# Substitutions in a minibinder against a Hyphomicrobiales dehydratase

The target is a dehydratase from Hyphomicrobiales.

Target sequence: MSDQSYFELLQPGIVTQIGSHTFERREVIDFATKYDPQPFHLSDDAAKNSLFGGLCASGWHTASVWMRLNVDNGRAALIEALNYKGPPPVTGISPGVRNIRWTHPVFVGDTIRYQNTTTDKRPMASRPGWGIASSKAEGFNQDGKLVFTQEGSLFLRVD

Starting binder sequence: SKADDEAELREMLGIAKENLQVLQSFQRAARAMLEKASKGKTEESKERAKALKARLKSLRKQIKEQRAVIKELEEMIKEAAQ

This is the structural model for those sequences.
């Protein structure tokens, strides 16, 4: 047990909760003003007349909150779920995320709960001592509706 | 298998190259907008030029980082292909 590496303990199917965030009006408008200034992210009047029907956060805002929660809490949550006691895992590059989807609007006042699921792990035959772990991220609003999903991979040492 | 590694790495490389192309298109657009704003004499034009210069510095850093990711993926692919 104590001799197993982080990689050895990692299992597909493990779900970790990494935190929640309530999207308040001021931050929604502030983010959109800087990064995604669509009218329906900036004013109630524009949003009421849009396909969304209400003031909503930029999709990039919801993804950015996932990144913040993942950086703050993601490793610790997984270490705890695995009951891992060893040194911090050694990681390589992140090749980026893929298949980002914003599946439902995040309205001002919504609380989004974020979770990560390990979907695969495998050692690399071409680079001994390294492996690839794959995961998906999901965000759910207070009604349990999926609002955000994406996929990612991470290179890490297997020992 | 090495063949499985190579296939997955090539998919990752494709995504990374697409991301680089997007960053480069943003850089070209920001450069064009900076050239136009720099010809203006108003305070608004000067503030816009300042913001575009800051964005171009950020884009240059992001492009450099993305090129490094691509180079590492290409090296991994060579190892996988022997």
């Amino acid at each position: 047990m104590s001799d197993q590496s982080y990689f050895e303990l990692l299992q597909p199917g493990i779900v970790t909760q990494i935190g929640s965030h309530t999207f308040e009006r001021r931050e929604v408008i502030d983010f959109a003003t800087k990064y995604d200034p669509q009218p329906f992210h900036l004013s109630d009047d524009a949003a009421k007349n849009s396909l969304f029907g209400g003031l909503c956060a930029s999709g990039w805002h919801t993804a950015s909150v996932w990144m913040r929660l993942n950086v703050d809490n993601g490793r610790a949550a997984l270490i705890e779920a695995l009951n891992y006691k060893g040194p911090p895992p050694v990681t390589g590059i992140s090749p980026g995320v893929r298949n980002i989807r914003w599946t439902h609007p995040v309205f001002v006042g919504d609380t989004i709960r974020y979770q990560n699921t390990t979907t695969d792990k495998r050692p690399m035959a071409s680079r001994p001592g390294w492996g690839i772990a794959s995961s998906k991220a999901e965000g759910f609003n207070q009604d349990g509706k999926l609002v955000f999903t994406q996929e990612g991979s991470l290179f890490l040492r297997v020992d | 298998s090495k063949a499985d590694d190579e296939a997955e790495l090539r998919e990752m490389l494709g995504i990374a190259k697409e991301n680089l192309q997007v960053l480069q298109s943003f850089q070209r657009a920001a450069r064009a907008m900076l050239e136009k704003a720099s010809k203006g004499k108003t305070e608004e034009s000067k503030e816009r030029a300042k913001a575009l210069k800051a964005r171009l510095k950020s884009l240059r850093k992001q492009i450099k980082e993305q090129r490094a990711v691509i180079k590492e993926l290409e090296e991994m692919i060579k190892e996988a292909a022997q």

All structures and outcomes here are computed predictions, and none has been checked by experiment.

## E8V + S38E

Problem: What do E8V + S38E, both in the binder's helix 1, do to the starting design?

Solution: They are predicted to be tolerated, with binding about unchanged, so the start remains the running best. Binder E8 loses its salt bridge with target R122, and valine only grazes that area. Neither side chain at position 38 holds a steady contact. New packing elsewhere, including binder V22 on target W60, may offset the lost bridge.

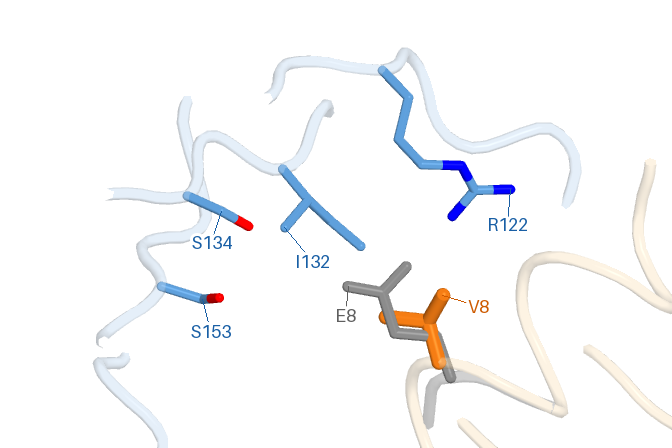
E8V beside target R122 and I132, with the old side chain gray, the new one orange and target residues blue. These views use one predicted model apiece and draw its polar contacts as dashes; the description keeps to bonds found in a majority of the models.

## M12F + M33S + Q66F

Problem: How does the binder fare with M12F + M33S in helix 1 and Q66F in helix 2?

Solution: Computed binding goes up sharply, and this mutant becomes the running best. Binder F12 keeps methionine's contacts with target P95 and F155 and adds target I132 and S153. Binder F66 lies against target P95 and G96, where glutamine had no lasting contact, while binder S33 only skims the target. The aromatic rings probably cover this largely nonpolar surface better, though no substitution is tested alone.

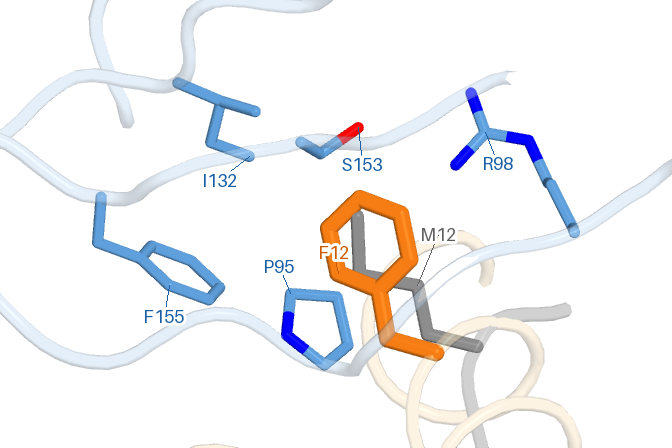
M12F among target P95, I132, S153 and F155.

## L9R + R55Y

Problem: What follows from L9R + R55Y, one in each helix?

Solution: The pair is predicted to destabilize the complex severely and is dropped. In the running best, binder L9 rests on target M124 and F155, and binder R55 hydrogen-bonds to target Y35. The mutant cannot be placed reliably, so its contacts are unknown. A charge in the nonpolar site at position 9 is a plausible cause.

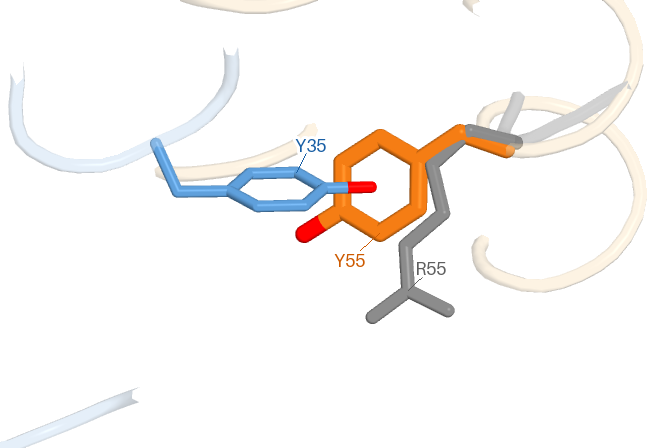
R55Y near target Y35, laid onto the earlier design's pose.

## D5T + L59I + E72R

Problem: Which way does computed binding move with D5T in helix 1 and L59I + E72R in helix 2?

Solution: It goes far down, and the running best stays. Binder D5 normally forms a salt bridge with target R122 and hydrogen bonds with the target loop at A125 and S126. Binder E72 pairs with target R127, while binder L59 hardly reaches the target. No dependable pose emerges, perhaps because both acids are gone and a positive charge would now face target R127.

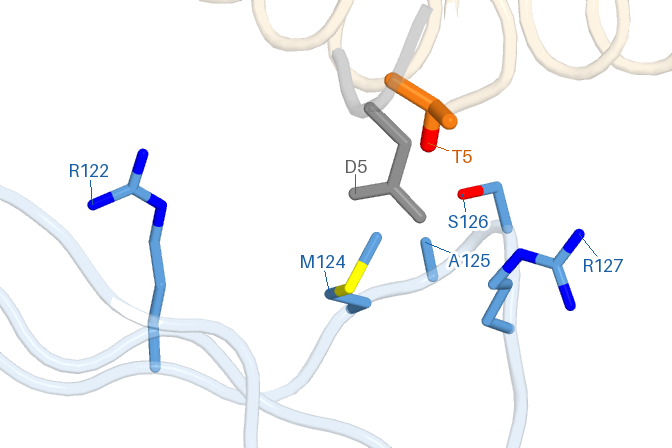
D5T beside target R122, A125 and S126.

## K2I + F12T + E79Y

Problem: What is the effect of K2I + F12T + E79Y, in helix 1 and at the end of helix 2?

Solution: This mutant is expected to be a far weaker binder and is discarded. Its position on the target is uncertain. Before, binder K2 touched target S126, binder E79 bridged to target R127, and binder F12 filled the patch around target F155. Small, polar threonine probably cannot replace that ring, though the lost salt bridge may also matter.

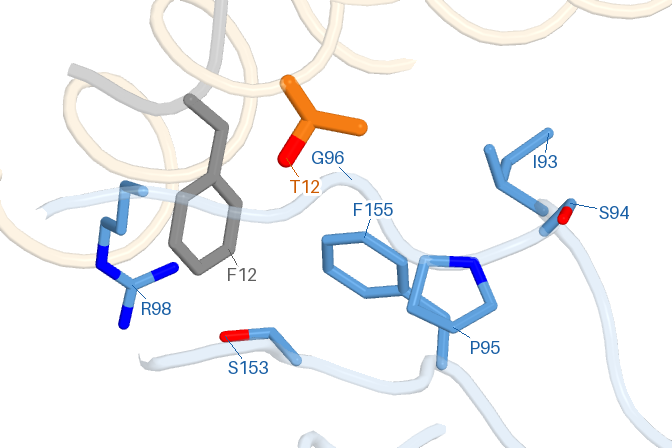
F12T with target P95, S153 and F155.

## D5T + A30S

Problem: How does D5T + A30S, within helix 1, compare with the running best?

Solution: It is predicted to be highly damaging and is not kept. The model finds no trustworthy arrangement. Binder A30 only brushed target K34 and Y35, so suspicion falls mainly on D5T. Threonine can hydrogen-bond, but it lacks the charge that pairs aspartate with target R122.

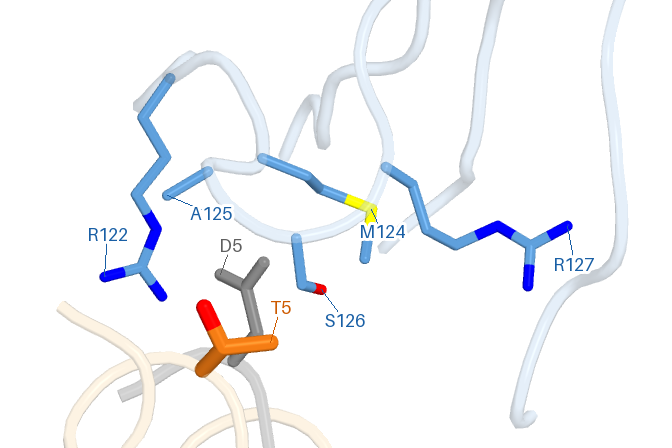
D5T next to target R122 and the M124 to R127 loop.

## F12L + L73E

Problem: What happens with F12L in helix 1 and L73E in helix 2?

Solution: Computed binding falls steeply, leaving the running best in place. Binder F12 and L73 both lay against target F155, with the leucine also meeting target I93. The mutant has no reliable pose. Leucine may underfill the ring's site, and glutamate would be costly to bury, but these effects cannot be separated.

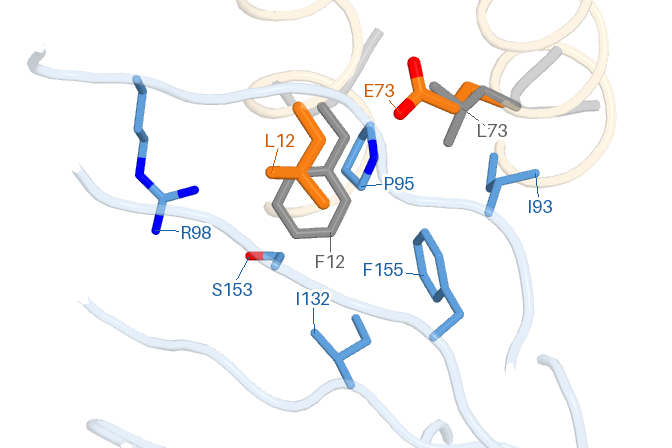
F12L + L73E with target I93, P95, I132 and F155.

## A16W + E72Y

Problem: What do two aromatic substitutions, A16W + E72Y, one per helix, do?

Solution: They are predicted to destabilize the complex greatly and are left behind. Binder A16 sat close enough to target P95 for a hydrogen bond between backbones, so tryptophan may not fit. Tyrosine also cannot reproduce the salt bridge from binder E72 to target R127. Both explanations are inferences, since the mutant's placement is unresolved.

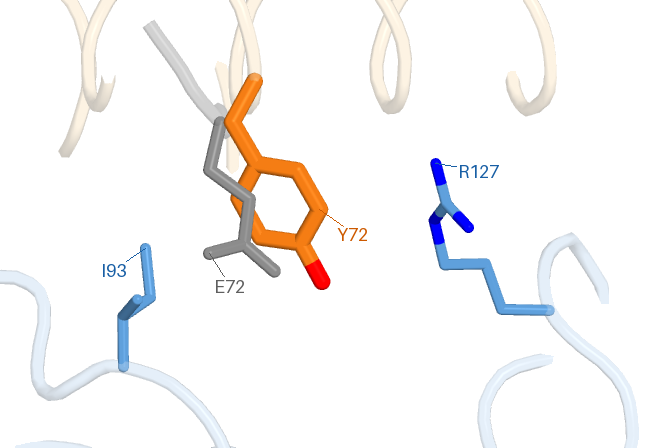
E72Y beside target I93 and R127.

## A16V + R48E + R55G

Problem: How do A16V in helix 1 and R48E + R55G in helix 2 affect the design?

Solution: The mutant is expected to be a weaker binder, so the running best stands. Binder V16 still meets target P95 but loses the backbone hydrogen bond. Binder G55 gives up arginine's hydrogen bond and packing with target Y35, while position 48 stays at the fringe. Either loss could explain the decline, and glycine may also loosen the helix.

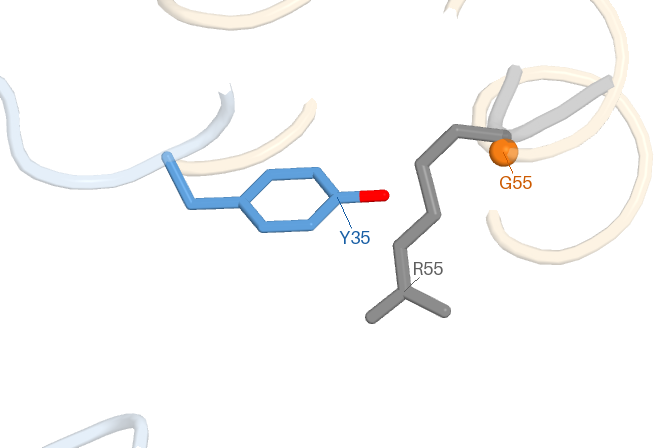
R55G beside target Y35.

## F12M + F66K

Problem: What results from F12M + F66K, one in each helix?

Solution: Computed binding goes down by a wide margin, and both phenylalanines stay. Binder M12 keeps target P95, I132 and F155 but loses target S153. Binder K66 merely grazes the target loop at P95 and G96 that the ring covered. Binder S33 is still present, which suggests that the earlier gain came from one or both rings.

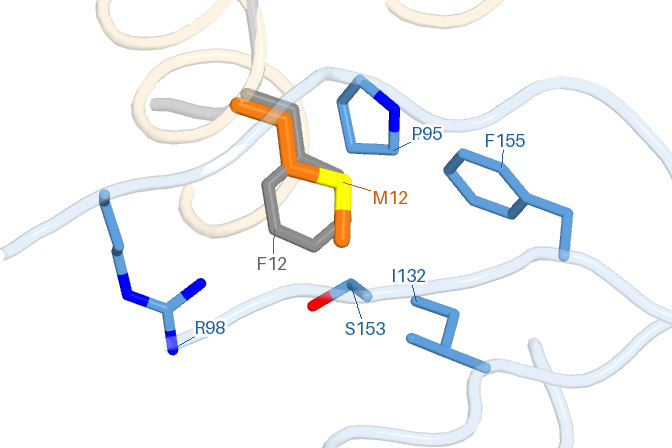
F12M among target P95, I132, S153 and F155.

## I15V + A51E

Problem: What is predicted for I15V in helix 1 with A51E in helix 2?

Solution: The pair is predicted to be advantageous and joins the running best. Binder V15 rests on target R98 as isoleucine did, and binder E51, like alanine, scarcely reaches target K34. Binder A29 gains packing on target Y35. Attraction between the glutamate and lysine may help, but the contacts do not clearly explain the gain.

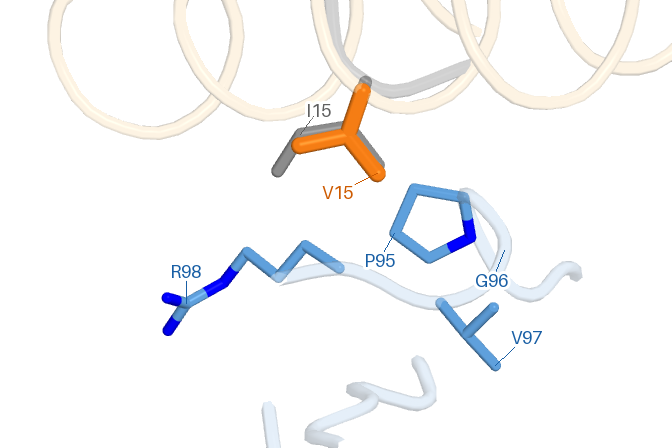
I15V beside target V97 and R98.

## D5N + N19T

Problem: How does the complex respond to D5N + N19T in helix 1?

Solution: These substitutions are predicted to be very damaging and are rejected. No convincing pose remains. Asparagine resembles binder D5 in shape but cannot form its salt bridge with target R122. Binder N19 hydrogen-bonded to the backbone of target V97, which the shorter threonine may not reach. Either could be responsible.

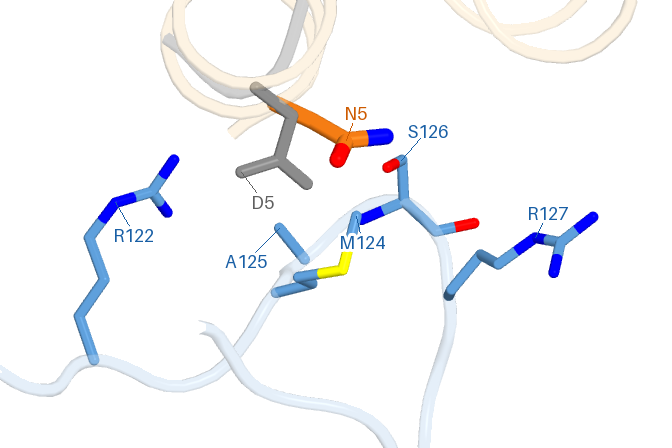
D5N near target R122, A125 and S126, laid onto the earlier design's pose.

## A16V + E72F

Problem: Where does A16V + E72F, one per helix, leave the design?

Solution: A much weaker binder is expected, and the running best is retained. Binder A16 lay against target P95, and binder E72 met target I93 and R127, but the new contacts cannot be assigned. An earlier mutant with A16V kept its pose, which points tentatively to the lost charge at position 72.

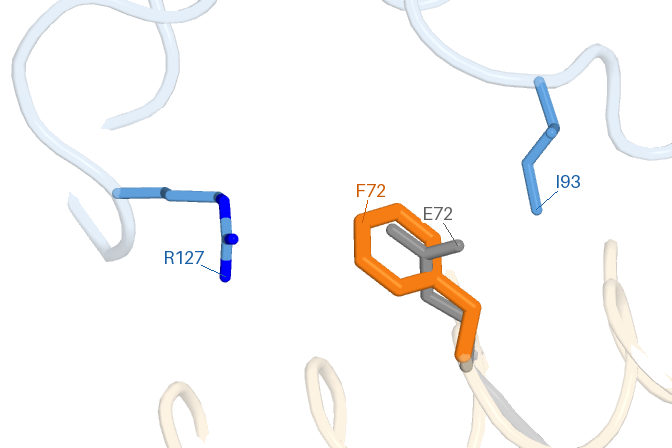
E72F with target I93 and R127.

## L23A + A30G + V69A

Problem: What comes of L23A + A30G in helix 1 and V69A in helix 2?

Solution: Computed binding goes down, so none is carried forward. Contacts change little: position 23 stays off the target, position 30 remains marginal, and binder A69 meets target I93 as valine did. They leave the result unexplained, though thinner packing or a less stable helix is possible.

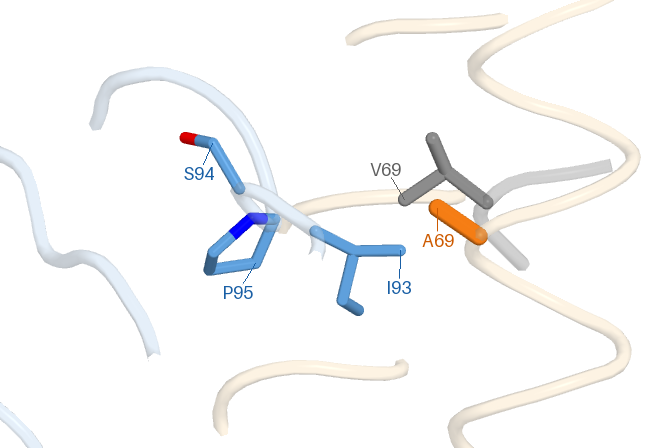
V69A near target I93, S94 and P95.

## E8V + R55D

Problem: What does E8V in helix 1 do together with R55D in helix 2?

Solution: The combination is predicted to stabilize the complex and becomes the running best. Binder D55 keeps the hydrogen bond and packing with target Y35 and adds a salt bridge to target K34, whose backbone now hydrogen-bonds to binder S33. Binder V8 again forfeits the bridge to target R122. Since E8V appeared earlier in a neutral mutant, the new charge pair is the likelier contributor, though it is not isolated.

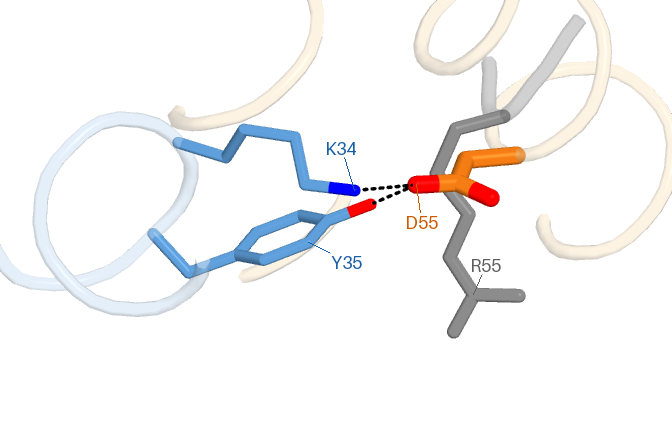
R55D beside target K34 and Y35.

## R28A + E51S + K61A

Problem: How does the binder fare with R28A in helix 1 and E51S + K61A in helix 2?

Solution: Computed binding is essentially level, and the running best is unchanged. Positions 28 and 61 have no stable target contact before or after. Binder E51, which by now forms a salt bridge with target K34, gives way to a serine that hydrogen-bonds to the same lysine, apparently an adequate replacement.

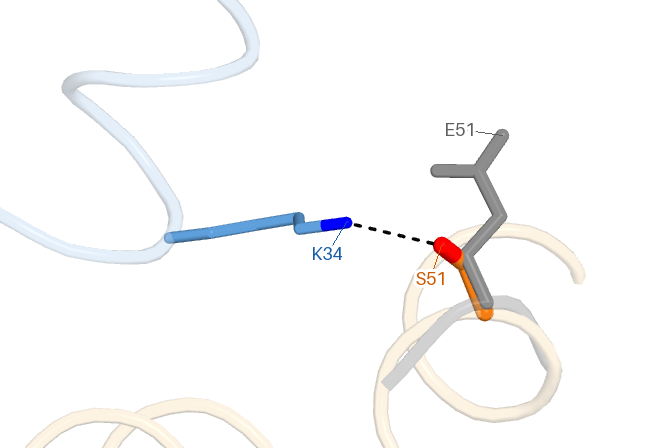
E51S beside target K34.

## What this target wants from a binder

The overall best design carries E8V + M12F + I15V + M33S + A51E + R55D + Q66F. It is expected to be a far stronger binder than the start, and its interface is modelled with confidence.

Final sequence: SKADDEAVLREFLGVAKENLQVLQSFQRAARASLEKASKGKTEESKERAKELKADLKSLRKQIKEFRAVIKELEEMIKEAAQ

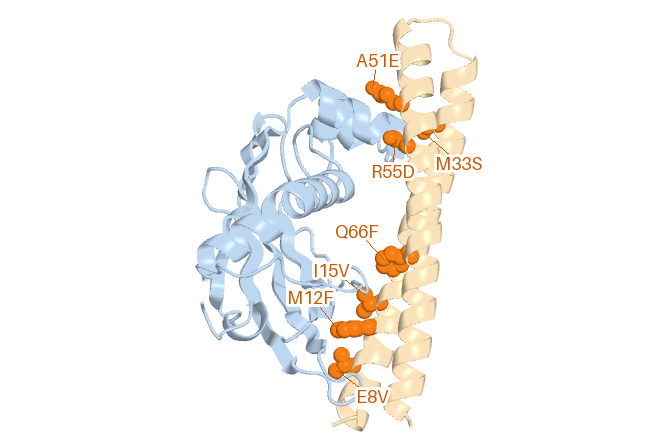
The final complex, with the target pale blue, the binder pale orange and side chains that differ from the start as orange spheres.

The predictions favor phenylalanine at binder positions 12 and 66, around target P95, with nonpolar binder L9, L73 and M76 against target F155. They favor acids facing the target's basic residues: binder D5 at target R122, binder E72 at target R127, and binder D55 at target K34. Along the target's P95 to V97 loop, they favor a small binder A16 and a hydrogen-bonding N19.

Binder positions 8, 28, 38, 51 and 61 appear more permissive. The predictions argue against removing the charge at 5 or 72, enlarging 16, replacing the rings, putting charges at 9 or 73, or introducing glycine into the helices. Because every mutant combines substitutions, each of these preferences is an inference.